A phenylalanine sits at the heart of this site on an ester cyclase from Actinomycetes, its ring available for packing and its backbone for hydrogen bonding. The binder is a 64-residue minibinder with two helices. Every structure and binding outcome here is predicted by computation, not measured.

Target sequence: MGTEENKAIIRRFVEEIPNMGNLAAADELVAGVFTLHFPNMPPIEGAQAFNEIPTAIRTAFPDLVETIEELVAEGDRVVERFTLRGTHLGEFMGIPPTGKPVSWTAMAFYRLEDGRIAECWVEANFLGLALQTGAASAARGLLT

Starting binder: GVNKYEAIMLVVLLPQAIDAYEALANSPQRGDPEGQERLRQLEQVIEFSIDVLEEFIEREKAKQ

Folding the sequences together gives this model.
Amino acid sequence: MGTEENKAIIRRFVEEIPNMGNLAAADELVAGVFTLHFPNMPPIEGAQAFNEIPTAIRTAFPDLVETIEELVAEGDRVVERFTLRGTHLGEFMGIPPTGKPVSWTAMAFYRLEDGRIAECWVEANFLGLALQTGAASAARGLLT
Amino acid sequence: GVNKYEAIMLVVLLPQAIDAYEALANSPQRGDPEGQERLRQLEQVIEFSIDVLEEFIEREKAKQ
């Protein structure tokens, strides 16, 4: 697969799954053996986890939009730099809904195999998200 | 309560909050009102995250 074809797979993934909630597209775009990495965590195995995480996020942010800021590709690797935006309308990471608009940035490093996403490493600004949603609210400060 | 994937996201959040706290605490901005407010917010994020993760662990233990 050429680098432009690999970028097109990532663009279609972003359009279909985070932006439209079309989880059926994962059968075409994600490999049967899939591994997801976060910093300092064991790998998360399986395509089901890939579907379930975007679904959980859209439940909390029903108007979620992922905007691709930049795609860079070399060989079977693609890097996406992106911004997520939405309104905090559901519980997320234990934070009750605040009704506030939020945005946070992330990067994903994808490895493709046979035209499908086989591995992904994610770095995300979860602190920025938490600060916008009011996780720092003094209402919970009575835990001392 | 939080599911497994949300707990993982909180584990990623904690180092970010700790690093931000340390950086701000060691900066000139520590002494101004906005710096003090941000330090308080970061402390609360850390405490909240720990509480949620502890609740997740207790819930998982109760399934045994």

That phenylalanine, target Phe126, meets Met9, Val12, Leu13 and Gln16 of the binder's first helix. Each step mutates the parent sequence, meaning the best binder so far, and only improvements are carried forward.

## Step 1: G1S, Q44E, D51E

Binder Gln44, in helix 2, rests against target Ala136, while Gly1 and Asp51 have no stable partner. The variant is predicted to bind about as tightly as the parent sequence and is not kept. Its placement is too uncertain to interpret.

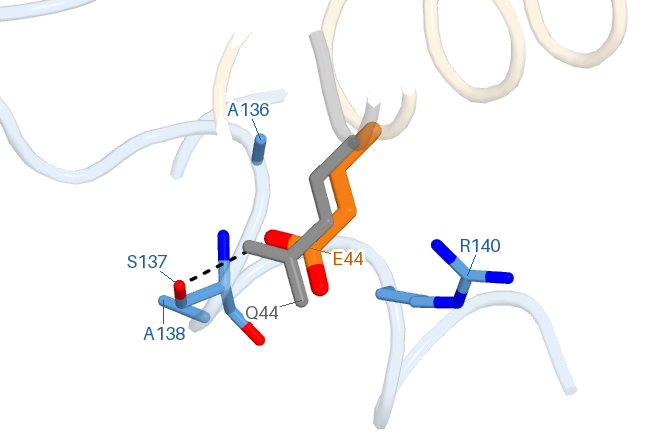
Q44E near target Ala136 and Arg140, with the old side chain gray, the new one orange and target residues blue. Each close-up shows one of several predicted models, with close polar atoms joined by dashes; the text counts only contacts that most of the models share.

## Step 2: V11W, L13N, F48V

Binder Val11 touches target Met41, Leu13 touches target Phe126, Leu127 and Ala130, and Phe48 covers target Gly94 and Ile95. The predicted effect on affinity is detrimental. No reliable complex emerges; polar asparagine may suit Leu13's hydrophobic surroundings poorly, but no mutation is isolated.

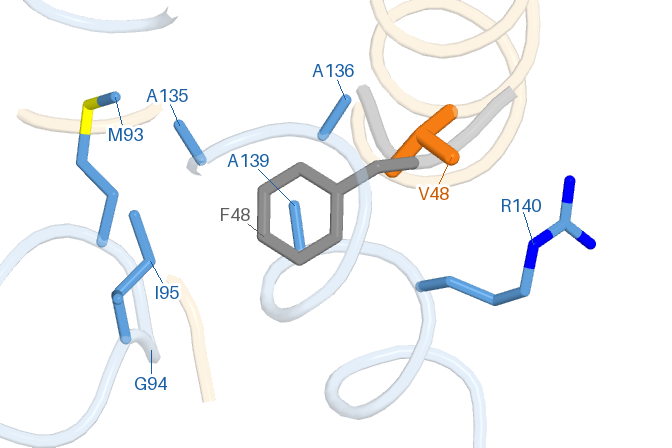
F48V beside target Gly94 and Ile95.

## Step 3: V2A, V11L

Val2, in the binder's opening loop, contacts target Met93, and Val11 contacts target Met41. This form is predicted to perform better and becomes the parent sequence. Leu11 retains its partner, while Ala2 only grazes target Glu91 and Gly94. These contacts do not readily explain the gain.

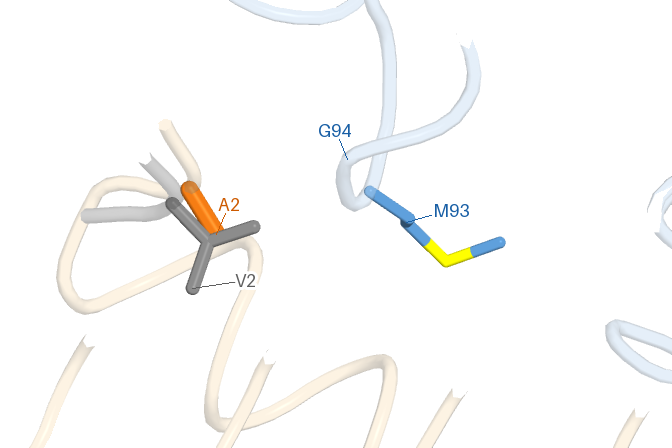
V2A beside target Met93 and Gly94.

## Step 4: V12Q, G35E

Binder Val12 nestles among target Phe38, Pro39 and Phe126; Gly35, in helix 2, makes no lasting contact. The variant is predicted to bind less tightly than the parent sequence. Its position is unresolved, but burying a polar amide among nonpolar rings is plausibly costly.

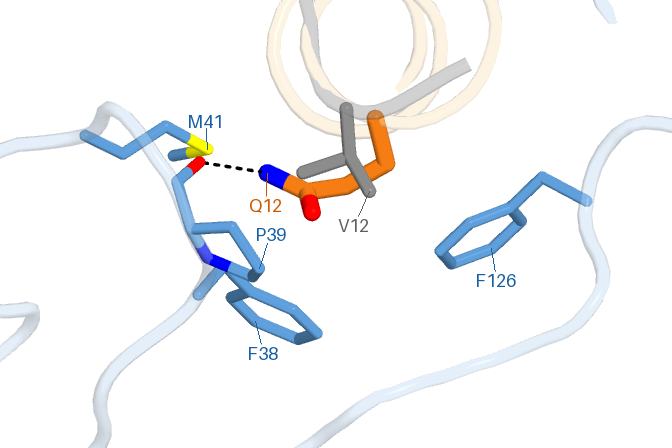
V12Q among target Phe38, Pro39 and Phe126.

## Step 5: I8F, E47Y

Binder Ile8, in helix 1, fits against target Phe38, Met41 and Ile44, and Glu47 touches target Leu143. The expected effect on affinity is unfavorable. Phe8 meets target Met41 and Pro42 instead, and Tyr47 has no steady partner. Binder Tyr5 gains a hydrogen bond to target Gln48, but it and binder Met9 and Leu11 lose packing. The ring at position 8 may be too bulky.

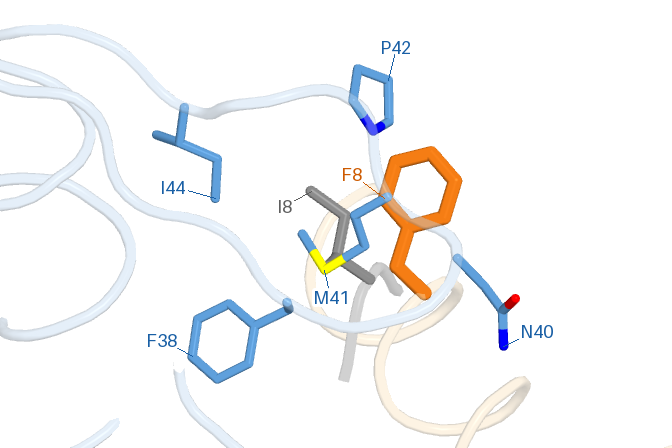
I8F near target Phe38, Met41, Pro42 and Ile44.

## Step 6: A2V, L11V, F48H

Binder Ala2, near target Glu91, and Leu11, on target Met41, revert to valine. Binder Phe48 currently covers target Gly94, Ile95, Ala139 and Leu142. This form is modelled to perform worse than the parent sequence. The valines recover their original contacts, while His48 loses target Leu142 and hydrogen bonds to the target's Met93 backbone. This step alone cannot assign the loss.

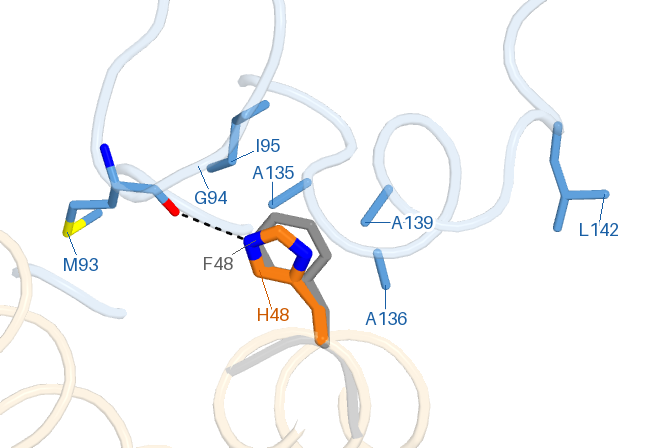
F48H near target Met93, Ile95 and Leu142.

## Step 7: Y5A, Q16Y

In helix 1, binder Tyr5 lies across target Ile44, Ala49, Glu52 and Ile53, and Gln16 hydrogen bonds to the backbone of target Ala124, Phe126 and Leu127. The variant is predicted to bind far less tightly. No dependable arrangement appears, perhaps because two anchors disappear together.

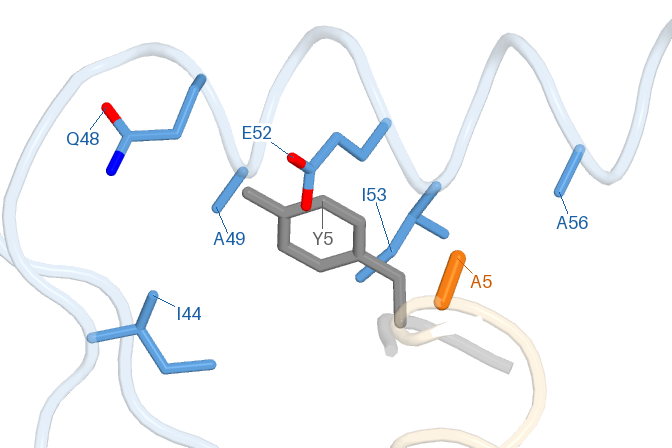
Y5A facing target Ile44, Ala49, Glu52 and Ile53.

## Step 8: Q16Y, Q44Y

Tyrosines replace the binder's backbone-binding Gln16 and its Gln44, which touches target Ala136. The computed effect on affinity is strongly detrimental, and the binding geometry is uncertain. Q16Y, shared with step 7, is the likelier cause, since tyrosine cannot reproduce an amide's compact pairing of donor and acceptor.

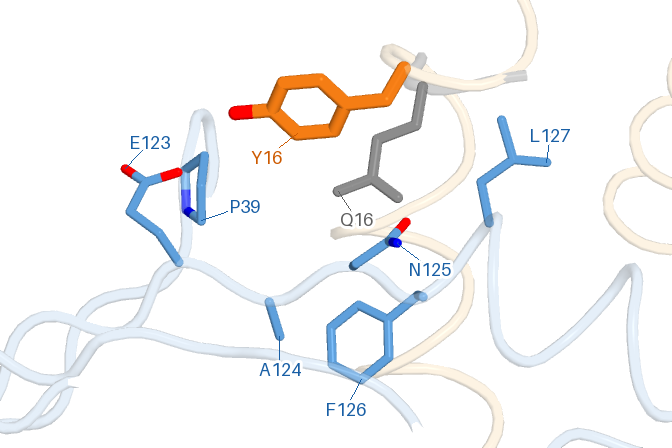
Q16Y, laid onto the parent's pose, near target Ala124, Phe126 and Leu127.

## Step 9: A2M, L10K, V12Q

Binder Ala2 skims target Glu91 and Gly94, Leu10 leans on target Met93, and Val12 faces the target's aromatic patch. This form is predicted to perform far worse than the parent sequence. It finds no clear placement, plausibly because two hydrophobic contacts on helix 1 turn polar.

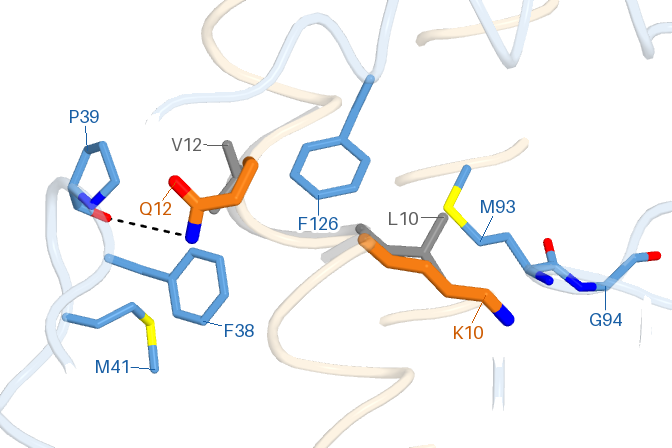
V12Q and L10K near target Phe38, Met93 and Phe126.

## Step 10: V45F, F48H

In helix 2, binder Val45 touches target Ala130, and Phe48 covers the surface around target Ile95. The variant is expected to bind far less tightly. Its contacts cannot be assigned, but phenylalanine may overfill a space that suits valine.

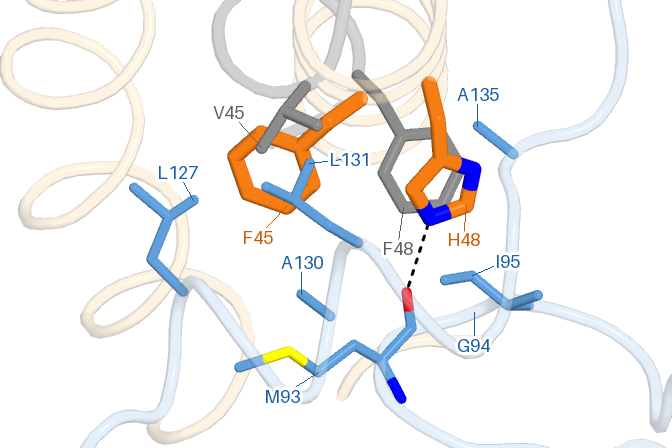
F48H and V45F near target Ile95, Leu127 and Ala130.

## Step 11: L11V, F48H

Binder Leu11, on target Met41, and Phe48, around target Ile95, change while Ala2 stays. Essentially no effect on affinity is expected, so the parent sequence stands. Val11 keeps its partner and His48 bonds to the target's Met93 backbone, although binder Met9 and Gln44 lose some packing.

Step 6 differs only by A2V, suggesting that alanine at position 2 drives the gain in step 3. Tolerance of histidine here also points toward V45F in step 10.

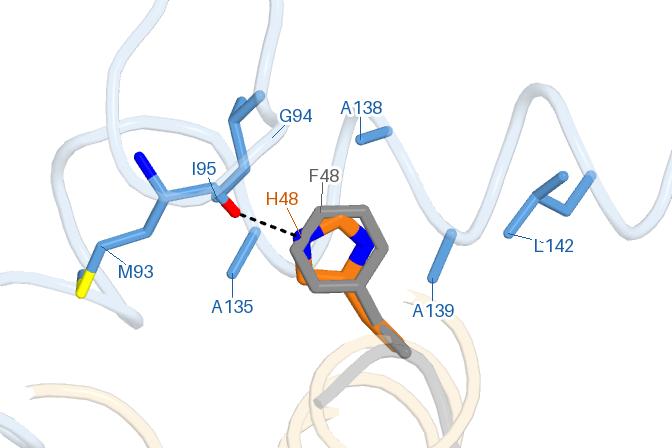
F48H beside target Met93, Gly94 and Ile95.

## Step 12: L10M, Q41F

Binder Leu10 contacts target Met93, while Gln41, in helix 2, brushes target Leu131. This form is computed to perform far worse than the parent sequence. Without a trustworthy structure, methionine's flexibility and phenylalanine's bulk both remain possible causes.

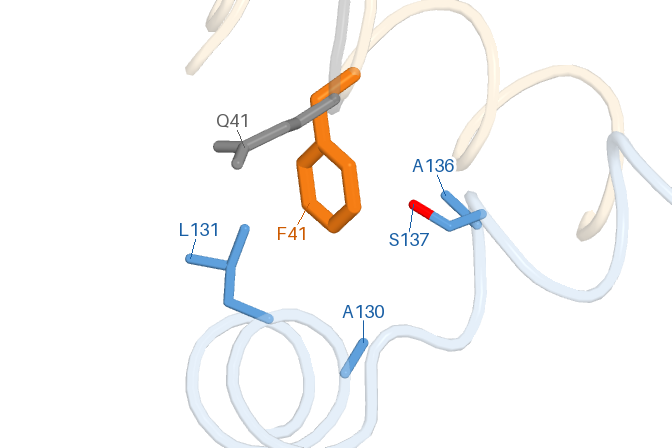
Q41F near target Leu131 and Ala136.

## Step 13: P15Q, L42E, K61R

Binder Leu42, in helix 2, touches target Leu127; Pro15 and Lys61 have no regular partners. The variant is predicted to bind far more tightly and becomes the parent sequence. Gln15 just reaches target Asn40, Glu42 only grazes target Leu127, and binder Met9 loses target Ile53, so contacts explain little. Removing proline may stabilize helix 1 beside Gln16, though that mutation is never tested alone.

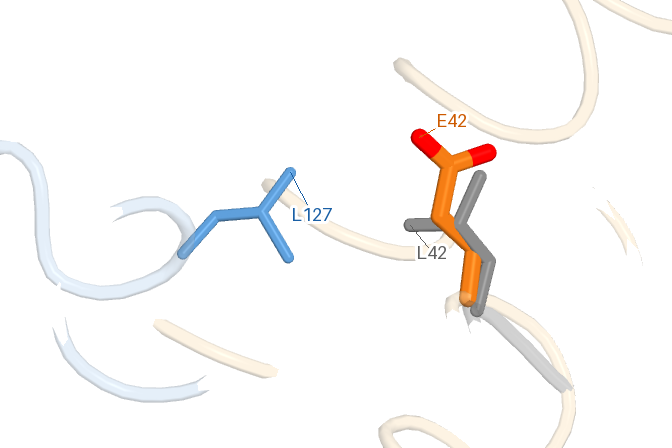
L42E beside target Leu127.

## Step 14: L10E, V12L, F48L

Binder Leu10 rests on target Met93, Val12 on the target's aromatic patch, and Phe48 around target Ile95. The predicted effect on affinity is severely detrimental, with no settled binding mode. A charge against methionine or crowding at position 12 could be responsible.

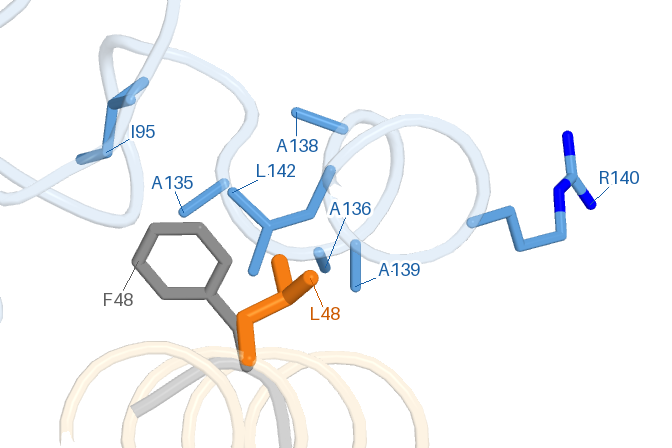
F48L, laid onto the parent's pose, near target Ile95, Ala139 and Leu142.

## Step 15: Y5F, R38Y

Binder Tyr5 spans target Ile44, Ala49, Glu52 and Ile53, and Arg38, in helix 2, meets target Leu131. This form is predicted to perform far worse than the parent sequence. Both replacements keep those partners, while binder Val12 loses target Pro39. So small a change leaves the large loss unexplained.

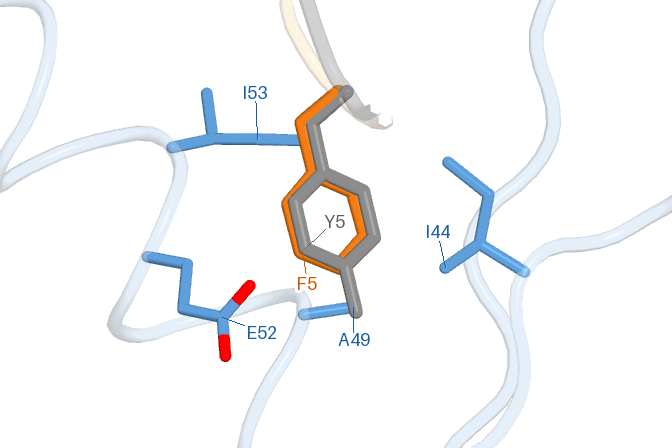
Y5F facing target Ile44, Ala49, Glu52 and Ile53.

## Step 16: L10K, V12Q

Binder Leu10 still contacts target Met93, and Val12 target Phe38, Pro39 and Phe126. The variant is modelled to bind far less tightly and cannot be placed reliably. This echoes step 9 without A2M, supporting a need for nonpolar side chains on this face.

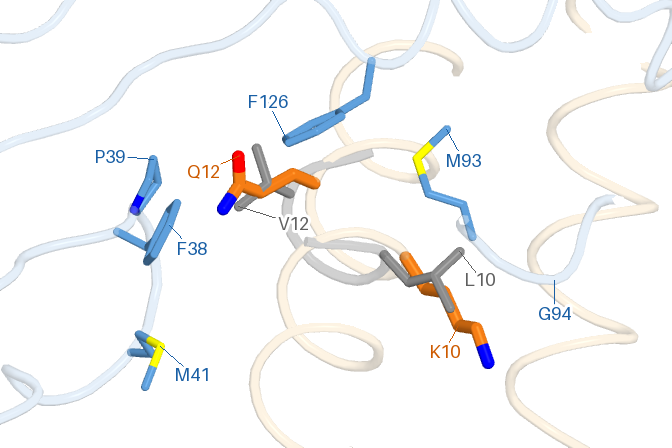
V12Q and L10K near target Pro39, Met93 and Phe126.

## Step 17: G1V, I8L, E55K

Binder Ile8 sits against target Phe38, Met41 and Ile44, while binder Gly1 and Glu55 lightly touch target Glu91 and Leu143, respectively. The expected effect on affinity is strongly unfavorable, and the geometry is unresolved. Together with step 5, this hints that isoleucine's shape matters, although other mutations confound both steps.

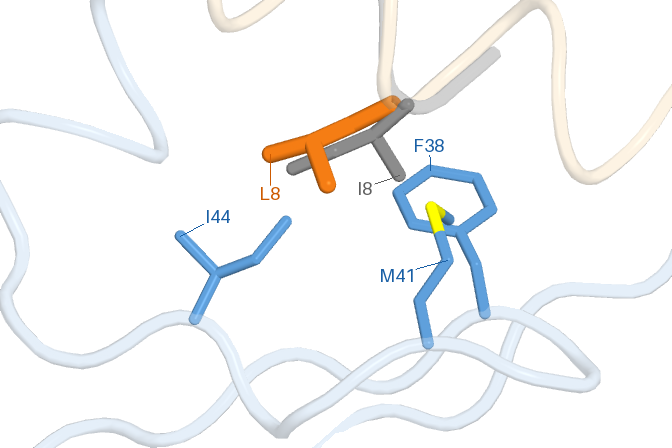
I8L among target Phe38, Met41 and Ile44.

## Step 18: Q29E, F48T, E54M

Binder Phe48 covers target Gly94, Ile95, Ala139 and Leu142. Binder Gln29, in the connecting loop, and Glu54, in helix 2, lack steady contacts. This form is predicted to perform better and becomes the parent sequence. Thr48 only brushes target Ile95, the other replacements remain unengaged, and binder Glu6 gains packing against target Ala56. A smaller residue 48 may let the binder settle differently, but the credit cannot be divided.

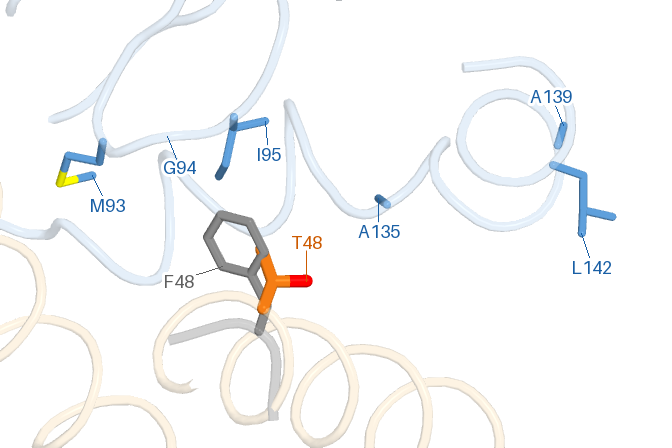
F48T near target Gly94, Ile95 and Ala139.

## What this target wants

The best design comes from step 18 and is predicted to bind far more tightly than the start, with a confidently modelled interface. It carries V2A, V11L, P15Q, Q29E, L42E, F48T, E54M and K61R.

Final binder: GANKYEAIMLLVLLQQAIDAYEALANSPERGDPEGQERLRQEEQVIETSIDVLMEFIERERAKQ

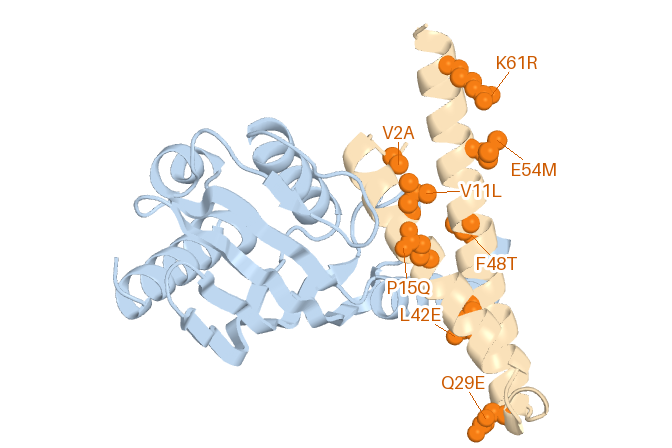
The final complex, with the target pale blue, the binder pale orange and changed side chains as orange spheres.

The predictions favor an interface carried by helix 1. Binder Ile8, Met9, Val12 and Leu13 supply closely fitting hydrophobic side chains around target Phe38 and Phe126, and binder Leu10 covers target Met93. Flanking them, the binder keeps a tyrosine at 5 for broad packing and a glutamine at 16 for hydrogen bonds to the target backbone.

They also favor alanine over valine at binder position 2, accept leucine or valine at 11, and require no aromatic ring at 48. Glutamine at 15, which hydrogen bonds to target Asn40 in the final model, may be preferable to proline. Although inferred from combined mutations, the changes to avoid are polar residues at 10, 12 and 13, bulky rings at 8 and 45, and replacement of Tyr5 or Gln16. Even conservative swaps at 8, 10 and 12 deserve caution.